The starting design was a 94-residue minibinder that laid four β-strands against the helices and loops of its target, a bacterial DUF1858 domain-containing protein. All structures and binding effects described here were predicted by computation, and none was measured in a laboratory.

Target sequence: MENSGAVTEAETTTETKPQFTGQTTVGEALRIHPEAGLVLASFHLGGCSHCGINEIETLEQICMGYGVPLDALLASMNALLED

Starting design: HISRKDVDLEEFIRRFLRNGGKWATMEYKKDGAILNLYVRRDERRGELLLNVMYKDKERGLRVAPMTAPYKDSEESERRVIRESMEELLRIVLN

In silico complex, binder last:
């Protein structure tokens, strides 16, 4: 049964996919999607051995520390989850 | 799909400059594909950090990051961003 109306049921029928948010940790992001690390690297995040990007930091925290706009990172990360 | 003609690179550069030369983003969605453009200034390194990301169902994810040195001239910086993003767009869209 195809839905067609304007906006419809996607939001109501529990089509809540995992999403990356500012509260998502780096470790969680890597577990949610295998290409999450590639997206992070493409934003030039990581690579500093003593800078403390580790799996317990949230995406918001690493954005704040590196001067990356969180919304920009989240848009690219969440694009991984779009069909 | 998204093609180079869909991308307003001059608007991307204008956004960067309006944002004080700190960063800019742009997102295009068309025909089930997503294209994201990104640049930020990293003052510690004296570099612009750039990225283009393209995703669709057929080809999956393609990313193209780049760093480029910047100069203290606005005109030179516009040219660096334009030339760099043209190359990154060519990489991900072809």

The binder's first strand ran past target residues P69, A72 and E82, and its second reached from target F43 and Y66 across to S76 and A79. The third strand met target S42 and H44 at one end and A79, L80 and E82 at the other. The fourth lay against the target helix bearing E35, L38 and S42. Each trial mutated the running best, which at first was the starting design.

## Trial 1: position 29

The first mutation was K to R at position 29, on the first strand, where the lysine formed a salt bridge with target E82. Once it was made, the binder was predicted to grip the target more tightly, and the variant became the running best.

R29 kept the salt bridge, while hydrogen bonds from binder N36 to target S76 and from binder K55 to the backbone of target A79 were lost. Arginine's broad guanidinium group may have paired better with the carboxylate.

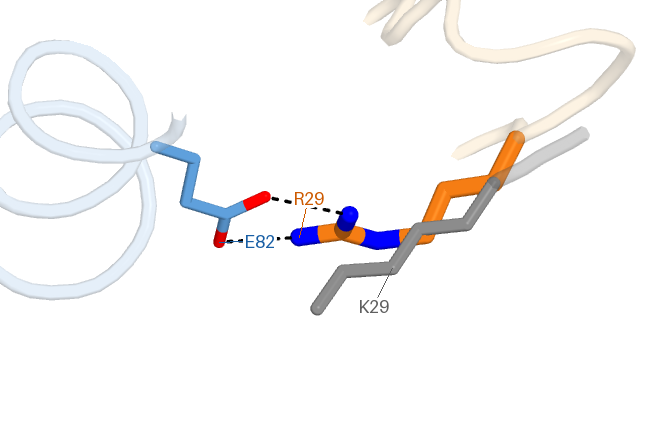
K to R at position 29 beside target E82, with the old side chain gray, the new one orange and the target residue blue. Dashes in these pictures mark polar contacts in a single prediction; the text goes by what most predictions agree on, which may be fewer bonds.

## Trial 2: positions 36 and 50

This trial combined N to D at position 36 with L to F at position 50. Binder N36 only grazed target S76, and L50 made a backbone hydrogen bond to target H44. Predicted binding stayed put, and neither mutation was kept.

D36 formed a hydrogen bond with target S76, to no evident advantage, and F50 preserved the backbone bond.

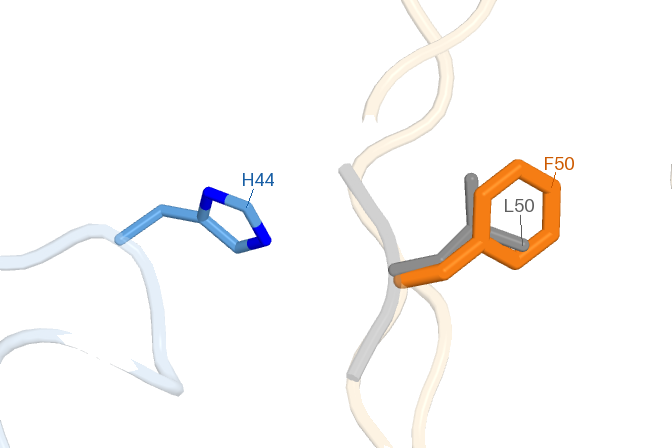
L to F at position 50, with target H44.

## Trial 3: position 50

L to F at position 50 was next made alone, at the third-strand residue bonded to target H44. What it produced in the model was unaltered binding, so leucine stayed.

The bond to target H44 persisted. Because it came from the binder's main chain, the choice between these side chains probably mattered little.

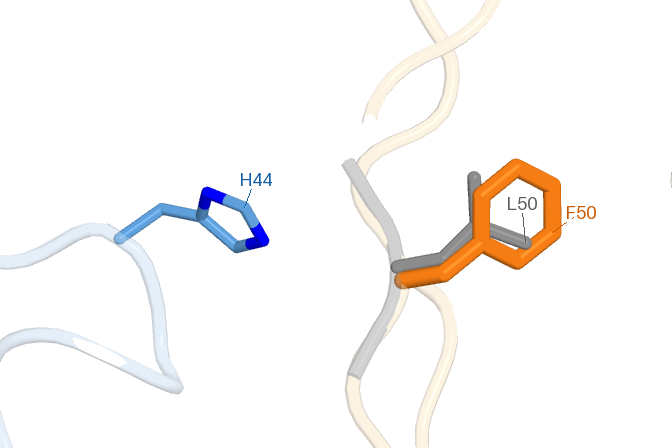
L to F at position 50, shown beside target H44.

## Trial 4: positions 52 and 77

V to A at position 52, on the third strand, came together with E to Y at position 77, in the binder's second helix. Neither old residue had a lasting contact with the target. Under these mutations, computed binding was better, and both were carried forward.

The new residues made no consistent contact either. Elsewhere, binder Y38 gained packing against target A72, binder M53 met target L80, and binder N51 added a hydrogen bond to the backbone of target S42, while binder V63 eased away from that serine. The effect may have been indirect, through the seating of the sheet, and could not be assigned to either mutation alone.

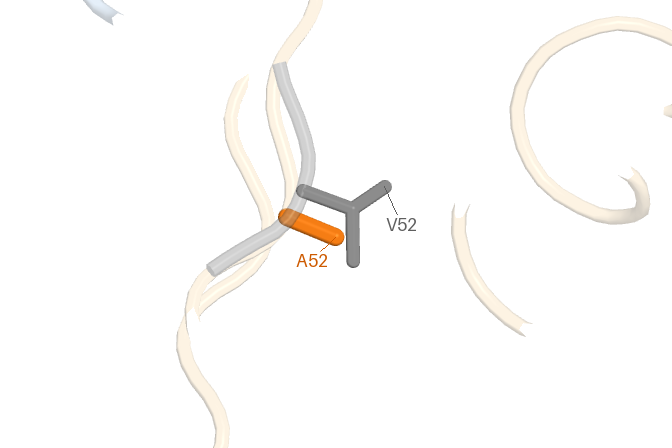
V to A at position 52, with no target residue near enough to be drawn.

## Trial 5: position 25

T to F at position 25 replaced a first-strand threonine that rested on target A72. The prediction was that this strengthened binding, and the variant became the running best.

F25 covered target A75 as well as A72. Binder R40 also gained a hydrogen bond to the backbone of target H44, and binder M53 left target L80. Alanines on successive helical turns offer a flat, nonpolar patch, which an aromatic ring probably covered better than a short threonine could.

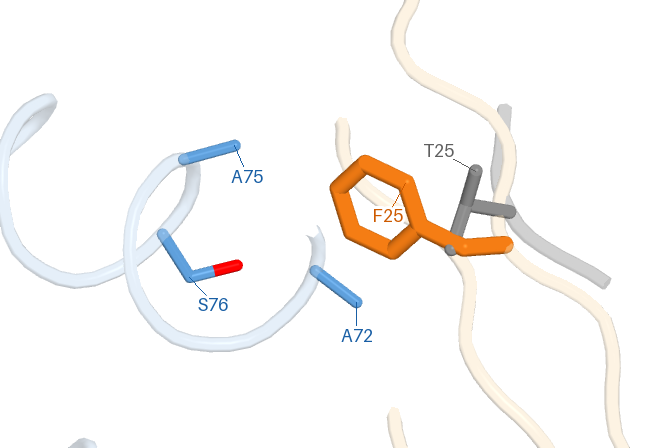
T to F at position 25, with target A72, A75 and S76.

## Trial 6: position 25

F to K at position 25 exchanged the ring lying over target A72 and A75 for a flexible, charged chain. With this mutation made, the binder was expected to hold the target more loosely than the running best did, and F25 was retained.

K25 touched target A72 but no longer A75. Hydrogen bonds from binder N36 to target S76 and from binder R40 to target H44 disappeared, although binder M53 gained contact with target V39 and L80. Like threonine, lysine seemed to leave the alanine patch partly uncovered.

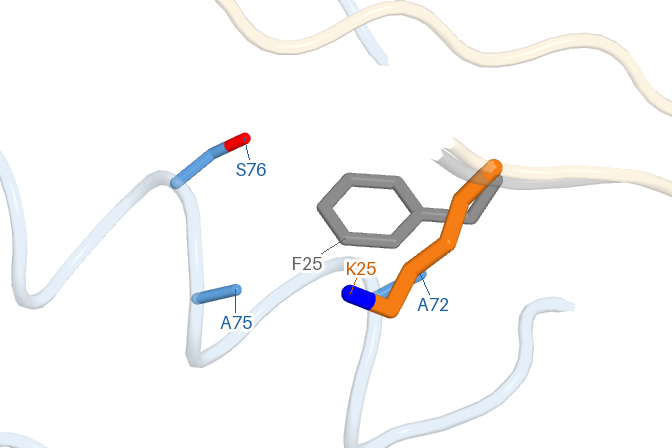
F to K at position 25, with target A72, A75 and S76.

## Trial 7: positions 25 and 38

F to A at position 25 was paired with Y to R at position 38. F25 had covered target A72 and A75, while Y38, on the second strand, leaned on target F43 and P69. Predicted binding went down sharply, and the pair was discarded.

The variant could not be placed reliably on the target, so its contacts were unknown. Removing both rings and putting a charge by a nonpolar surface plausibly undermined the interface, but the share of each mutation remained unresolved.

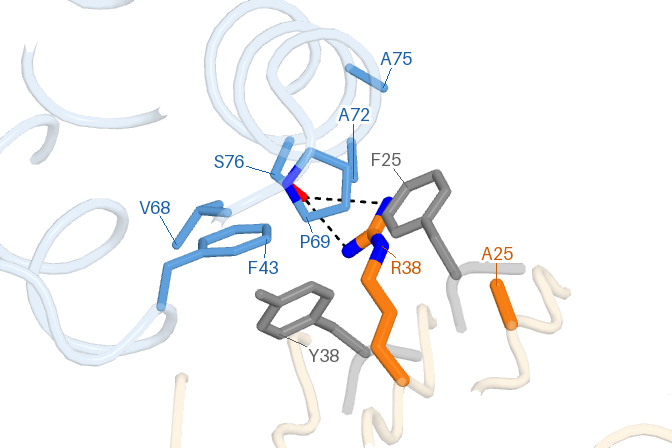
Y to R at position 38 and F to A at position 25, with target F43, V68, P69, A72, A75 and S76.

## Trial 8: position 61

L to K at position 61 altered a fourth-strand leucine that lay against target E35 and L80. What followed was weaker modelled binding, and leucine was kept.

K61 still touched both residues and added a salt bridge to target E35, while binder M53 picked up target V39 and L80. An exposed salt bridge competes with water and often yields little. Here it probably failed to repay the loss of a branched, nonpolar side chain beside target L80.

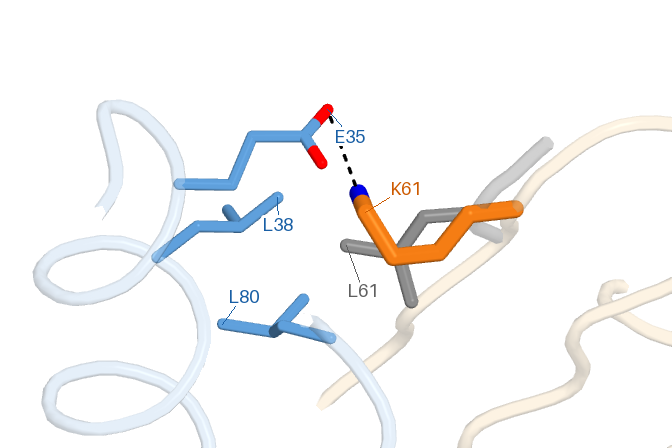
L to K at position 61, with target E35, L38 and L80.

## Trial 9: position 23

W to F at position 23 reduced the size of the first-strand ring that sat against target P69. Under this mutation, predicted binding was essentially unaffected, and the running best kept its tryptophan.

F23 still met the proline, suggesting that the smaller aromatic face sufficed. The hydrogen bond from binder R40 to target H44 was lost without apparent cost.

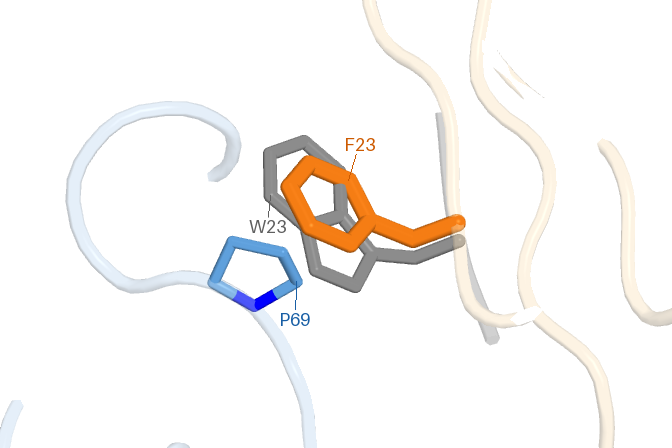
W to F at position 23, with target P69.

## Trial 10: position 40

R to Q at position 40 replaced a second-strand arginine that touched target V68 and hydrogen-bonded to the backbone of target F43, H44 and Y66. The computed result was that binding remained much the same, and arginine stayed.

Q40 retained only the bond to target Y66. The contacts did not explain why so much could be given up, though polar bonds often barely repay the cost of displacing water.

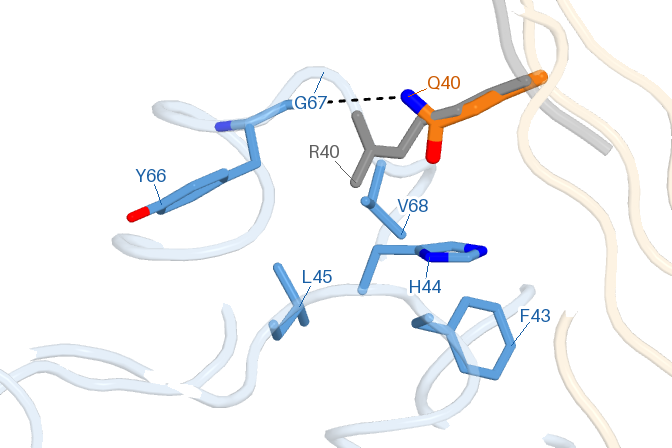
R to Q at position 40, with target F43, H44, L45, Y66, G67 and V68.

## Trial 11: position 57

K to A at position 57 shortened a loop lysine that lay against target D83. Once the change was made, the binder was predicted to grip about as tightly as before, and the mutation was not adopted.

A57 had no persistent contact with the target. The lysine had formed no salt bridge with the aspartate, so their contact was probably worth little.

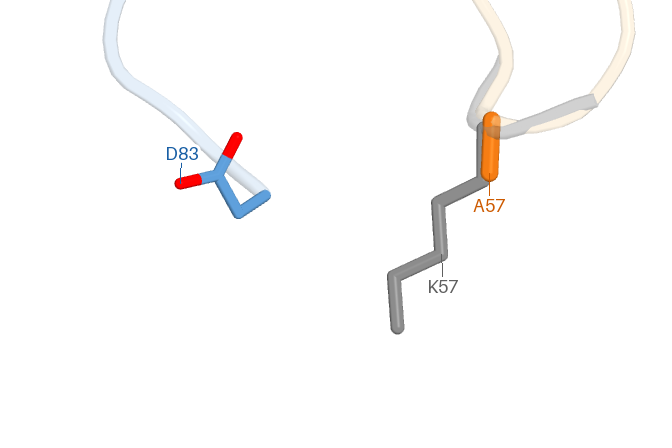
K to A at position 57, with target D83.

## Trial 12: positions 36 and 65

N to D at position 36 returned, now with P to W at position 65 on the fourth strand. By this stage N36 was again hydrogen-bonded to target S76, and P65 rested on target S42. Modelled binding held roughly level, and the running best stood.

D36 kept the bond to target S76, and W65 spread over target L38, A41, S42 and H44, while binder R40 lost its bond to that histidine. The wider footprint brought no net gain, although opposing effects of the two mutations could not be excluded.

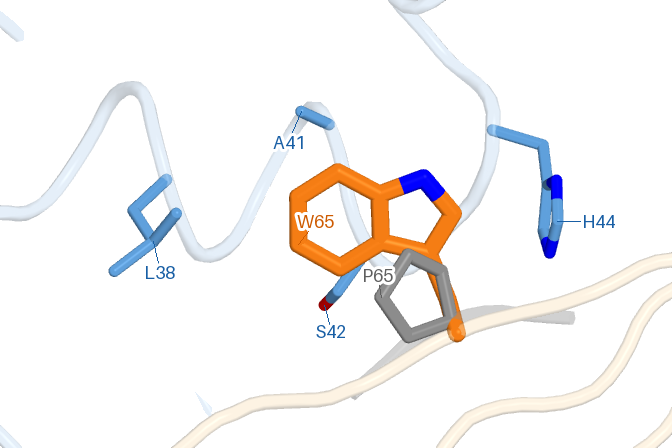
P to W at position 65, with target L38, A41, S42 and H44.

## Trial 13: position 51

N to V at position 51 replaced a third-strand asparagine that nestled against target S42, hydrogen-bonding to its side chain and backbone. What this produced was far weaker predicted binding, and asparagine was retained.

V51 still touched the serine, but those hydrogen bonds were gone. Binder L50 and R40 also lost their bonds to target H44, while binder L49 gained contact with target F43. The amide had probably anchored this stretch of strand, a role that valine's hydrocarbon side chain could not fill.

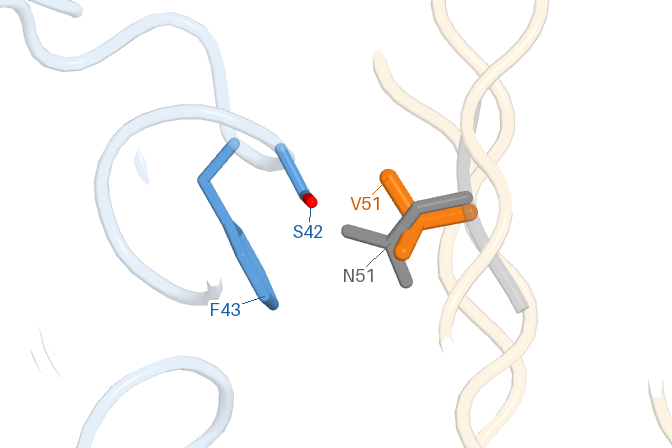
N to V at position 51, with target S42 and F43.

## Trial 14: position 49

L to A at position 49 trimmed a third-strand leucine that lay on target H44. Under this mutation, computed binding was about the same, so leucine remained.

A49 still reached the histidine, although the bond from binder R40 to its backbone lapsed. The extra bulk of leucine appeared to contribute little.

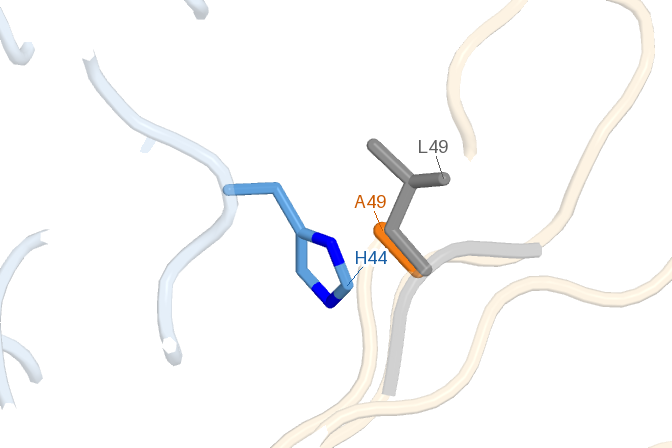
L to A at position 49, with target H44.

## Trial 15: position 63

V to F at position 63 enlarged a fourth-strand residue that only brushed target L38 and S42. The prediction was that this weakened binding, and valine was kept.

F63 made fuller contact with both residues, so the contacts alone did not account for the decline. The ring may have been too bulky to sit comfortably against this helix.

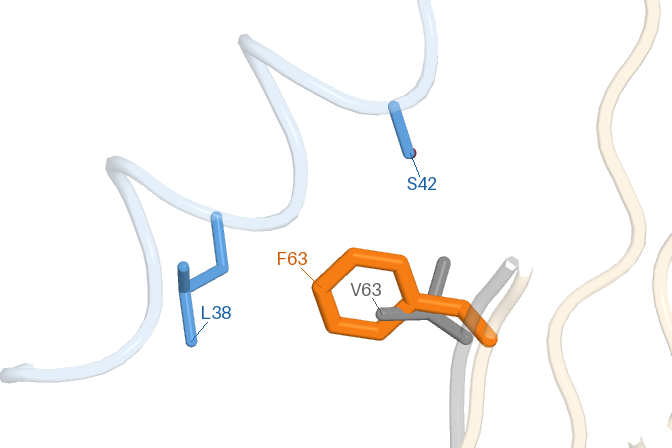
V to F at position 63, with target L38 and S42.

## Trial 16: position 23

W to Y at position 23 put a phenol ring in place of the indole resting on target P69. With the mutation made, the binder was expected to hold about as firmly as the running best, which stayed as it was.

Y23 kept the proline contact, and binder R40 again lost its bond to target H44. Tryptophan, phenylalanine and tyrosine performed alike, probably because each offered the proline a flat ring.

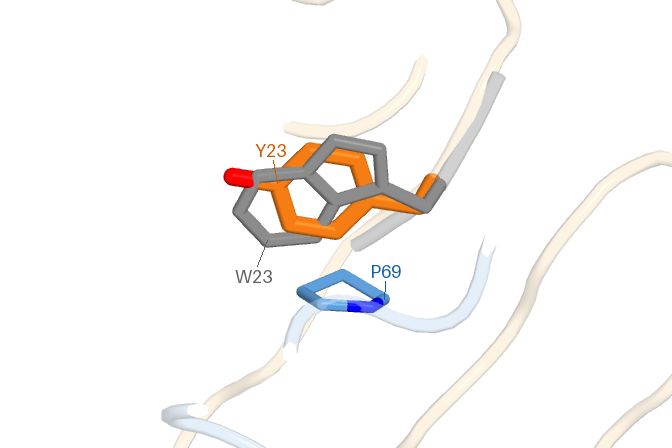
W to Y at position 23, with target P69.

## The best design and the target's preferences

The overall best was the variant from trial 5, which had a confidently modelled interface and was predicted to bind far better than the starting design. It carried K to R at position 29, V to A at position 52, E to Y at position 77 and T to F at position 25.

Final design: HISRKDVDLEEFIRRFLRNGGKWAFMEYRKDGAILNLYVRRDERRGELLLNAMYKDKERGLRVAPMTAPYKDSEESYRRVIRESMEELLRIVLN

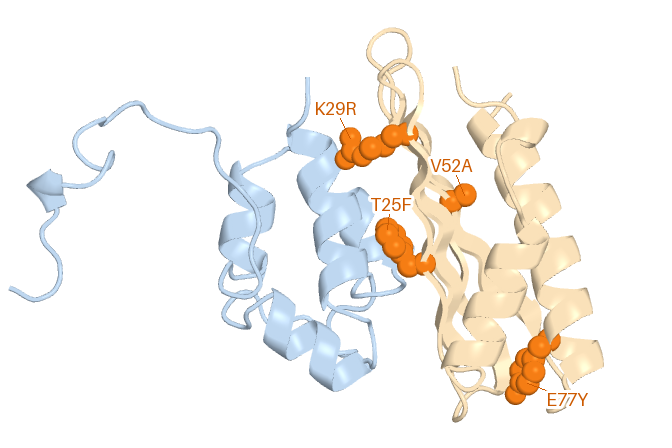
The whole final complex, with the target pale blue, the binder pale orange and the side chains that differ from the start as orange spheres.

The predictions favored a binder with phenylalanine at position 25 over target A72 and A75, arginine at 29 paired with target E82, asparagine at 51 hydrogen-bonded to target S42, and leucine at 61 against target E35 and L80. They also supported keeping binder Y38 on target F43 and P69, although it was only changed alongside position 25. Binder A52 and Y77 were favored as a pair, without direct contact.

Any of the three aromatic residues served at binder position 23, and the substitutions tried at 36, 40, 49, 50, 57 and 65 were tolerated. Predicted binding suffered from lysine at 25 or 61 and from a bulky ring at 63. The changes most to be avoided were replacing the amide at 51 with valine and removing the rings at 25 and 38 together.